Substitutions in a minibinder against bacterial single-stranded DNA-binding protein

Target, bacterial single-stranded DNA-binding protein: MARSSANITVKGNNVIDVELRYANSGTAMLRLRLAVERWKRNGEDWEKTQTSFVNCQLWGDLAEQTSTIVQKGMRCQVEGRLEERSWEDATTGDTRYAMQVVADDVFIPVEDIESMVRVQRGDKSQAKPQQSSAPAASAPAGDPFDEELDF

Starting binder: DPADATATVPARAASLSVRARRIGENTIEVRIKVGGTSHVPRLPTDPSRRWYLRISADDDTVTVTIRLFDAQ

In silico complex, binder last:
């Protein structure tokens, strides 16, 4: 039988901090968590009906290069393979499962790069909401399932 | 309309720096620096389409290109 594959394109906004890490092998690792919003037309307006979250795993040079450009909040498109990972819950001992996308390509709107550079070079007095401590929706406090998914 | 890359630059462990800025109302200038090489395409803007920076990797090369996609 030929090899199986599940290729997927995910478009969303990254809702977690971008932190480049290294495996014991020295291979770079980067994780993104994309919020994928579903909208439908309501008359002449649009209404958000659902938000889904997709974990993406980047490896190697892709991880290193992506980490220099992508930030929390940025819109990204990721193309890659859909995979299931499993681990044991440190608290309960139960086996946990989660789907993730192992990325082959990352796409970033060039306008968002411009906006991020201008905001970062701008004065903090012009961007006061950036001091908000509102955490991303990726890890509500006290949810051990999200703690395992966050790496 | 196939979105054509306006610049493709292989990257091998070299640092990547990308900056973008608007020039006037209808143009985005993108500066892509890989190692010691710089590419500075100027891209026309269109409300129905959006330019994307594509980062892809194979065995020993990271390629950065610019793709034009329809807006959502």
């Amino acid at each position: 039988m030929a090899r199986s594959s599940a290729n997927i394109t995910v478009k969303g906004n990254n809702v977690i901090d971008v932190e480049l890490r290294y495996a014991n092998s020295g291979t770079a690792m980067l994780r993104l968590r994309l919020a994928v919003e579903r909208w439908k037309r309501n008359g002449e307006d649009w209404e958000k009906t659902q938000t889904s979250f997709v974990n993406c795993q980047l490896w190697g040079d892709l991880a290193e290069q992506t980490s220099t450009i992508v930030q929390k909040g940025m819109r990204c498109q990721v193309e890659g393979r859909l995979e299931e990972r499993s681990w044991e819950d440190a608290t309960t001992g139960d086996t946990r499962y989660a789907m993730q996308v192992v990325a082959d390509d990352v796409f970033i709107p060039v306008e968002d790069i411009e906006s991020m550079v201008r905001v970062q070079r701008g004065d903090k007095s012009q961007a006061k909401p950036q001091q908000s401590s509102a955490p991303a929706a990726s890890a509500p406090a006290g949810d051990p399932f999200d703690e395992e998914l966050d790496f | 309309d196939p979105a054509d890359a306006t610049a493709t630059v292989p990257a091998r462990a070299a640092s990547l720096s990308v900056r973008a800025r608007r020039i006037g109302e209808n143009t985005i200038e993108v500066r892509i620096k890989v190692g010691g090489t710089s590419h500075v395409p100027r891209l026309p803007t269109d409300p129905s389409r959006r330019w994307y920076l594509r980062i892809s990797a194979d065995d020993d090369t990271v390629t950065v290109t610019i793709r034009l996609f329809d807006a959502q």

All structures and binding effects here were computed rather than measured, and they may be mistaken.

1. For the p.Val40Thr/p.Phe69Met design, binding was expected to be stronger than that of its parent, the starting binder. Loop position 40 made no lasting target contact with either side chain. On a binder strand, flexible Met69 lay against target Phe107, as the aromatic ring had before. Elsewhere, binder Arg50 gained a salt bridge to target Asp112. Neither substitution could be credited alone, and the pair became the new parent.

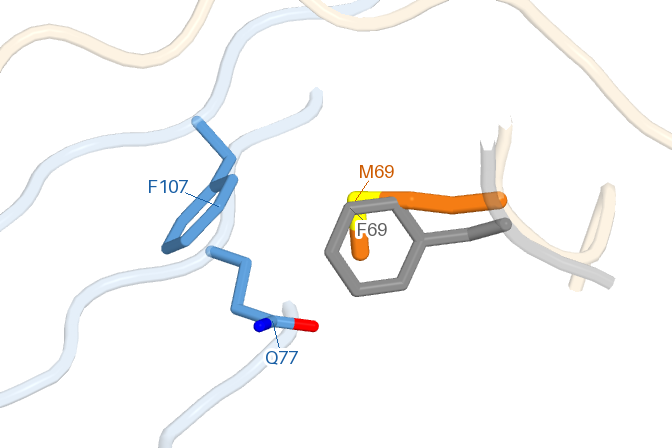
Position 69 in p.Phe69Met beside target Gln77 and Phe107, with the old side chain gray, the new one orange and target residues blue. Each close-up shows one of several predicted models, with close polar atoms joined by dashes; the discussion ignores those that don't recur across predictions.

2. p.Trp51Ile/p.Met69Phe likely made the binder much looser than the parent, and no reliable complex could be modelled. Binder Trp51 had paired its backbone with target Val110 and rested against that residue, while Met69 had touched target Phe107. The starting binder had docked with Phe69, which cast suspicion on the loss of the large tryptophan ring, but that change was not tested alone. The parent was kept.

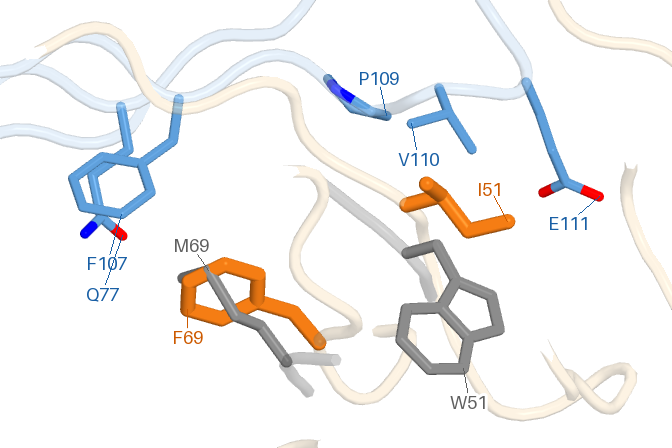
p.Trp51Ile/p.Met69Phe laid onto the parent's pose, near target Phe107, Pro109 and Val110.

3. The binder was altered by p.Ala20Lys, and its predicted grip stayed about as it was. On a binder strand, Ala20 had touched target Val110. Lys20 instead reached Glu111 and Ile113 and hydrogen-bonded along the target stretch from Glu111 to Met116. Binder Arg19 gained a salt bridge to target Glu114, but binder Arg50 lost target Pro109 and Asp112. Gains and losses may have cancelled, and the lysine was not retained.

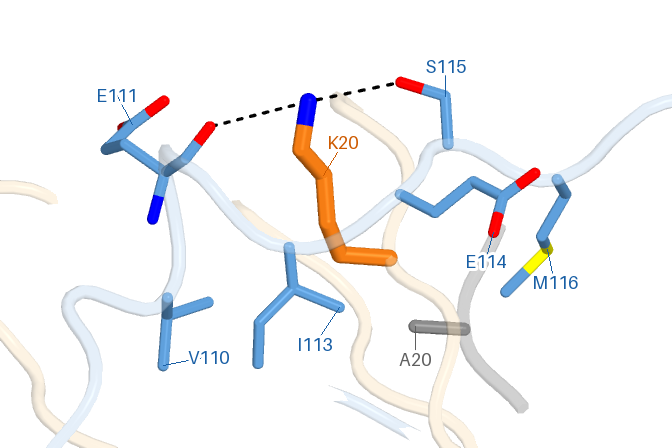
p.Ala20Lys with target Val110, Glu111 and Ile113 through Met116.

4. In the presence of p.Tyr52Phe/p.Ile55Thr, predicted binding appeared diminished. Both positions lie on the binder strand that pairs with the target's sheet. Phe52 kept the tyrosine's contacts with target Phe107, Ile108 and Pro109. Thr55 kept the backbone pairing with target Val106 but lost contact with Leu62, plausibly because a smaller, polar side chain suits that greasy spot poorly. Binder Leu16 and Val18 also let go of target Gln65 and Ile69, respectively. Both substitutions were dropped.

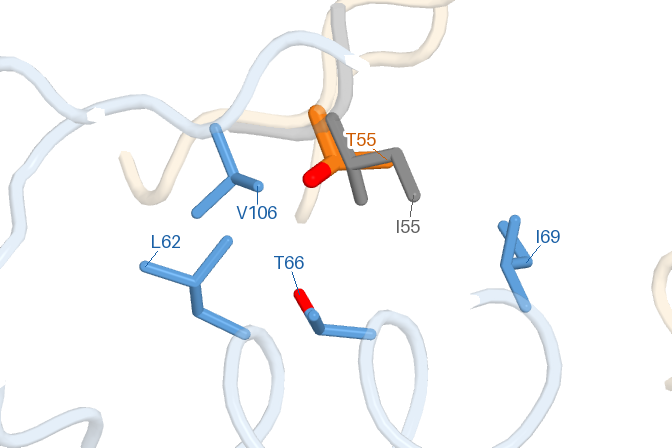
p.Ile55Thr near target Leu62, Thr66, Ile69 and Val106, with the parent laid onto the new pose.

5. When p.Arg50Asn was introduced into the parent, modelled binding declined. At the start of the pairing strand, binder Arg50 had lain against target Pro109 and formed a salt bridge with Asp112. Short, neutral Asn50 held no steady contact. This isolated change suggested that reach and positive charge were useful beside the target's acidic residues, and Arg50 stayed.

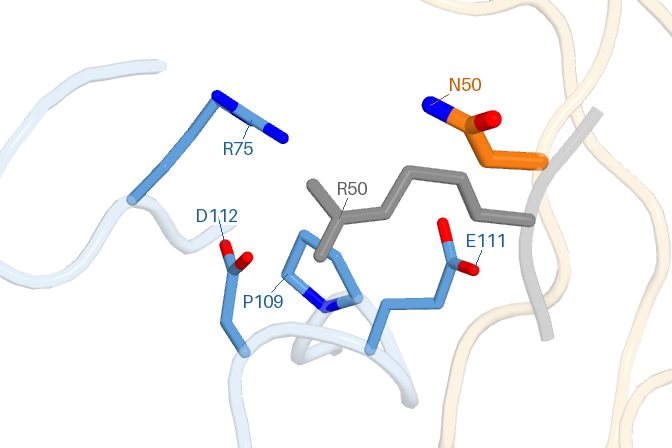
p.Arg50Asn with target Arg75, Pro109, Glu111 and Asp112.

6. For the p.Tyr52Trp/p.Met69Leu design, we would expect weaker binding than the parent's. Binder Trp52 still covered target Phe107 through Pro109, and its larger ring also reached Lys11 and Arg75. Branched Leu69, however, lost the contact that methionine had made with target Phe107. Either that loss or a poorer fit of the bigger ring could have been responsible. The parent was unchanged.

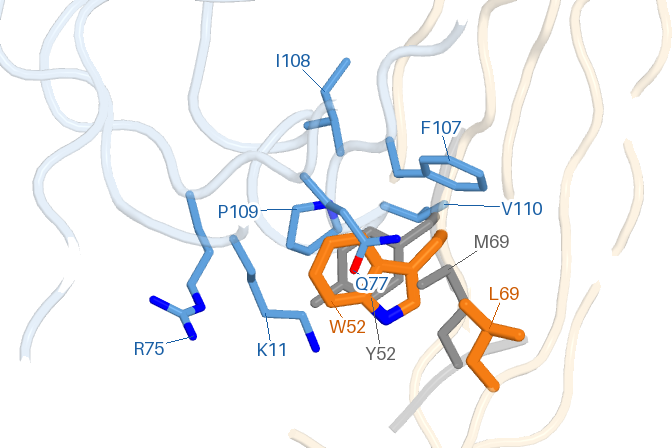
p.Tyr52Trp/p.Met69Leu with target Lys11, Arg75 and Phe107 through Val110.

7. p.Ile28Leu/p.Val62Ile likely made the binder tighter than the parent. Both strand positions kept their partners: target Glu111 for Leu28, and target Asp61 and Gln65 for Ile62. The pose shifted, bringing binder Ala11, Ala20 and Tyr52 against target Asp61, Glu111 and Lys11, respectively, while binder Leu16 left target Gln65 and binder Val18 left target Ile69. Together, these modest changes in hydrophobic shape may have seated the binder better. This design became the parent.

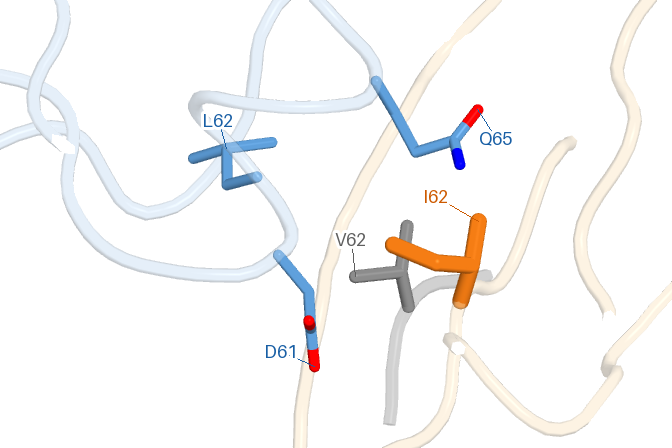
p.Val62Ile beside target Asp61, Leu62 and Gln65.

8. The binder was altered by p.Tyr52Gly/p.Arg54Lys, and its modelled grip was greatly loosened. Binder Tyr52 had hydrogen-bonded to target Lys11 and covered Phe107 through Pro109, whereas Gly52 only grazed the target. Lys54 stayed against target Asp105 and Phe107 but lacked the arginine's salt bridge to Asp105, and the pose moved. Glycine removes a packing surface and tends to destabilize strands, although its share of the damage could not be separated. Neither change was kept.

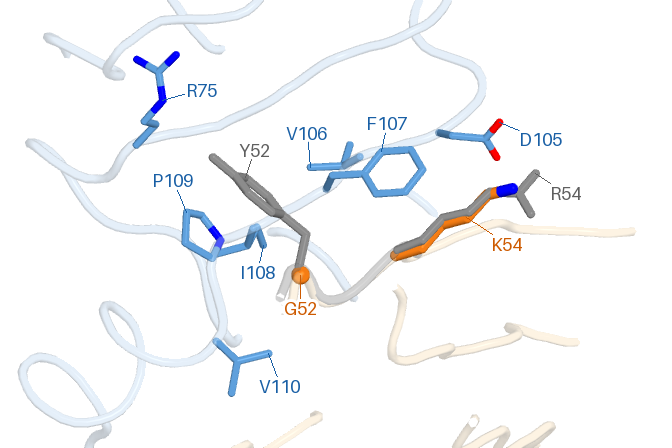
p.Tyr52Gly/p.Arg54Lys along target Asp105 through Val110.

9. In the presence of p.Ile66Trp/p.Ala71Gln, predicted binding appeared sharply diminished. On the binder's last strand, Ile66 had just brushed target Val110, and Trp66 made no steady contact. Loop position 71 remained at the fringe of target Lys11. These contacts did not explain so large a decline. Bulky tryptophan might have disturbed the binder's own fold, but that was conjecture. The parent stood.

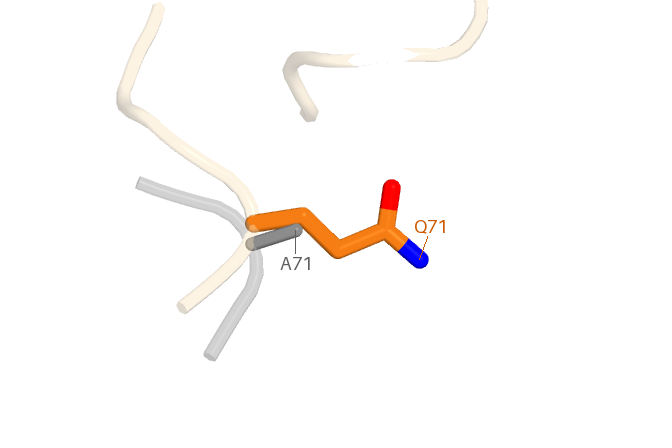
p.Ala71Gln, with no target residue close enough to be drawn.

10. When p.Ser17Gln/p.Leu28Phe was introduced, modelled binding declined steeply. Binder Ser17, on a strand, had skimmed target Ser115 and Met116, while Gln17 had no lasting partner. Phe28 still touched target Glu111, but the pose shifted and binder Ala20 lost that same residue. Binder Leu16 regained target Gln65 and binder Arg50 bridged to Glu111, evidently without compensating. The rigid ring may have fitted poorly, though it was not tested alone. The pair was discarded.

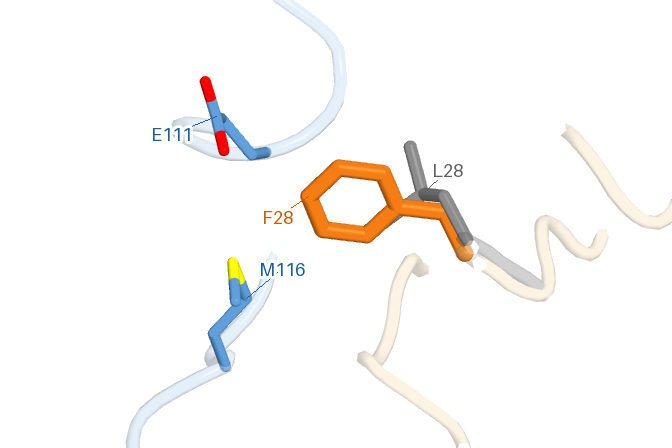
p.Leu28Phe near target Glu111 and Met116, with the parent laid onto the new pose.

11. For the p.Tyr52Ile/p.Asp70Glu design, binding was expected to be far weaker than the parent's, and no trustworthy docked structure emerged. Both original binder residues had hydrogen-bonded to target Lys11, Asp70 through its backbone. Isoleucine could supply neither the hydroxyl of Tyr52 nor its flat face over target Phe107 through Pro109. That offered a plausible explanation, although Glu70 might have contributed. Tyr52 and Asp70 remained.

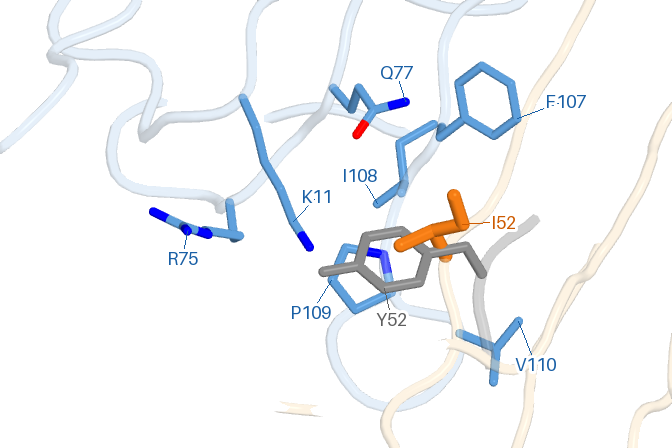
p.Tyr52Ile laid onto the parent's pose, with target Lys11, Arg75 and Phe107 through Val110.

12. p.Ser17Ala likely made the binder neither tighter nor looser. Binder Ala17 exchanged the serine's glancing contacts with target Ser115 and Met116 for contacts with Leu149 and Phe151, at the target's tail. Binder Gln72 lost a backbone hydrogen bond to target Arg75. The serine hydroxyl thus seemed dispensable, and touching the presumably mobile tail brought no net benefit. The parent was retained.

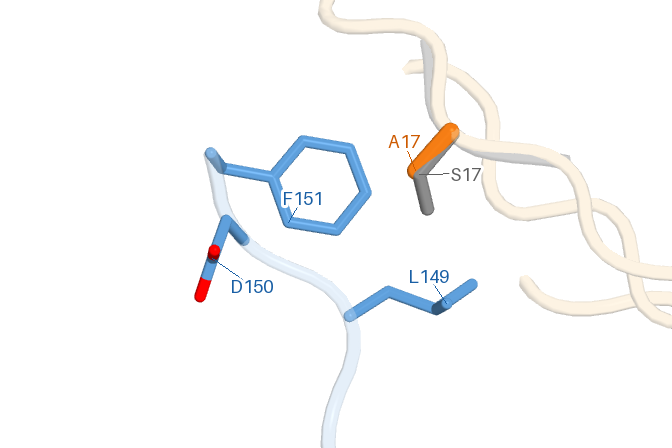
p.Ser17Ala near target Leu149, Asp150 and Phe151, with the parent laid onto the new pose.

13. The binder was altered by p.Ser17Thr/p.Ile62Phe, which loosened its predicted grip. Binder Thr17 stayed peripheral, just reaching target Ser115. Ile62 had rested against both Asp61 and Gln65 on the target's helix, but Phe62 kept only Gln65. A compact aliphatic side chain may suit this surface better than a ring, though the threonine's effect was not separated. Neither substitution was carried forward.

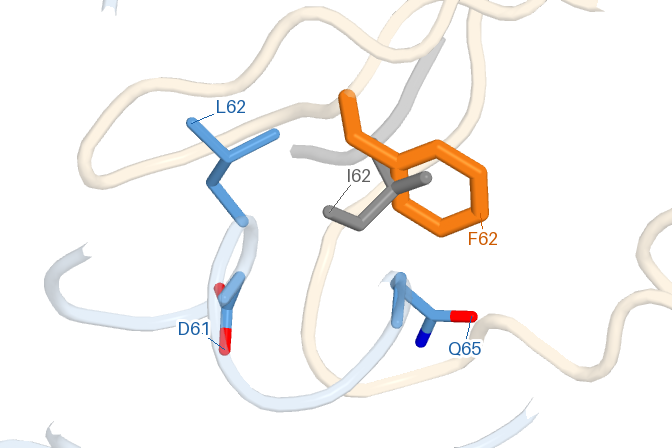
p.Ile62Phe beside target Asp61, Leu62 and Gln65.

14. In the presence of p.Leu28Phe/p.Ile55Val, computed binding appeared greatly diminished. Binder Val55 kept target Leu62 and the backbone pairing with Val106 but, being shorter, no longer reached Ile108. Phe28 stayed against target Glu111, while binder Ala20 and Arg22 lost their contact and salt bridge with it. Binder Tyr52 also lost its packing against target Lys11. As in design 10, Phe28 accompanied a large decline, again with a second substitution present. The parent was kept.

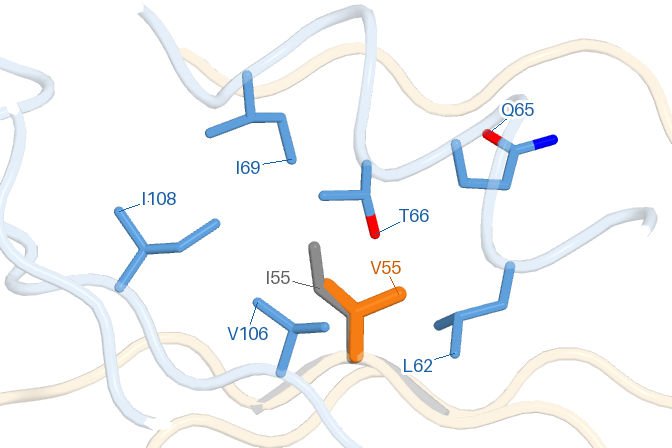
p.Ile55Val among target Leu62, Ile69, Val106 and Ile108.

15. When p.Ile55Thr/p.Ala57Val was introduced, predicted binding declined. Binder Thr55 kept its backbone bond to target Val106 but traded hydrophobic Leu62 and Ile108 for polar Gln65. Further along the strand, Val57 touched target Asp61 and Leu62, as alanine had, while binder Ile62 lost Asp61. Echoing designs 4 and 14, this suggested that position 55 needed the full hydrophobic bulk of isoleucine, although it was never changed alone. The pair was dropped.

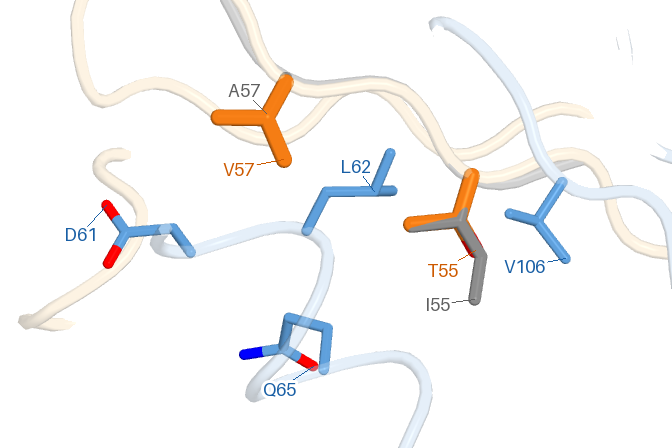
p.Ile55Thr/p.Ala57Val near target Asp61, Leu62, Gln65 and Val106, with the parent laid onto the new pose.

16. For the p.Leu53Met/p.Gln72Met design, we would expect weaker binding than the parent's. On the pairing strand, binder Met53 kept the leucine's backbone bond to target Ile108 and its contact with Ile113, and added Ile69. Terminal Met72 preserved the backbone bonds to target Lys11 and Arg75. The contacts did not account for the decline, a reminder that touching more residues need not mean fitting better. The parent was unchanged.

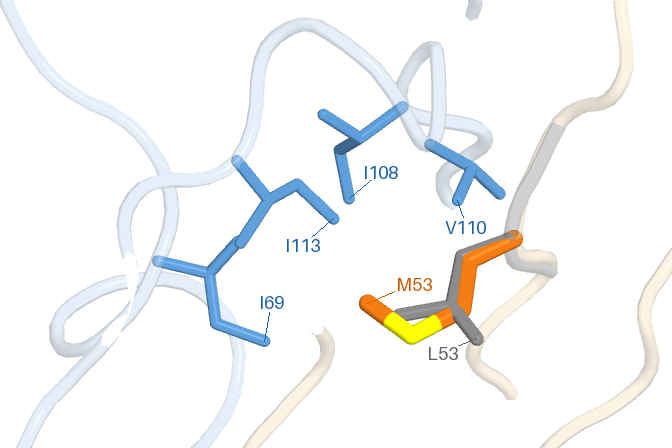
p.Leu53Met among target Ile69, Ile108, Val110 and Ile113, with the parent laid onto the new pose.

17. p.Ser15Arg likely made the binder tighter than the parent. Neither serine nor arginine at this binder loop position held a steady target contact, but binder Arg21 newly lay against Phe145 in the target's tail. Added positive charge may have attracted that acidic tail from a distance, although no direct contact showed this. The substitution was kept.

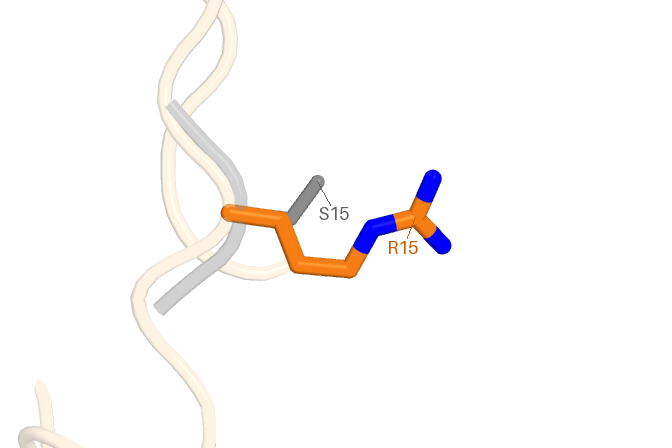
p.Ser15Arg with the parent laid onto the new pose and no target residue close enough to be drawn.

Design 17 was the best overall. It carried p.Ser15Arg/p.Ile28Leu/p.Val40Thr/p.Val62Ile/p.Phe69Met and was predicted, with a confidently modelled interface, to bind far better than the starting binder.

Final binder: DPADATATVPARAARLSVRARRIGENTLEVRIKVGGTSHTPRLPTDPSRRWYLRISADDDTITVTIRLMDAQ

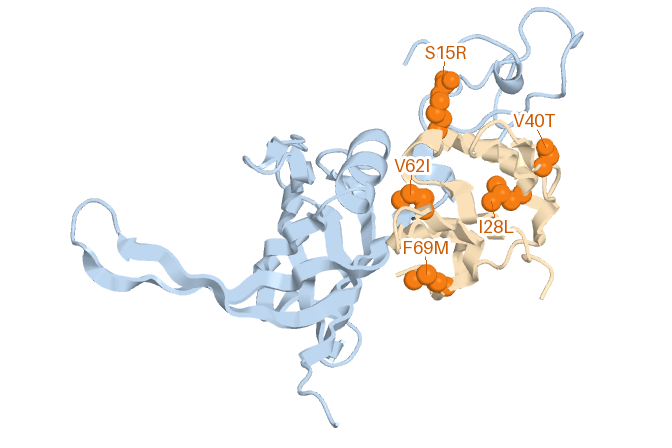
The whole final complex, with the target pale blue, the binder pale orange and side chains that differ from the start as orange spheres.

The predictions favored a binder that extended the target's sheet, with the backbones of binder Trp51, Leu53 and Ile55 bonded to target Val110, Ile108 and Val106. Every design that altered this strand fared worse, though only position 50 was changed alone. The preferred side chains were a long cation at 50 for target Asp112, tryptophan at 51, tyrosine at 52 for target Lys11 and Phe107 through Pro109, leucine at 53 for target Ile113, arginine at 54 for target Asp105, and isoleucine at 55 for target Leu62 and Ile108.

Around that strand, the predictions favored medium-sized nonpolar binder residues: Leu28 by target Glu111, Ile62 by target Asp61 and Gln65, and Met69 on target Phe107. Binder Arg22 paired with target Glu111, binder Arg19, Arg21 and Arg31 met target Phe145, and an extra arginine at 15 was predicted to help without a steady contact of its own. Binder positions 17 and 20 tolerated alanine and lysine, respectively, without gain. The changes to avoid, mostly inferred from paired substitutions, were removing the rings at binder positions 51 and 52, shortening the side chains at 50 or 55, and placing bulky aromatics at 28, 62 or 66.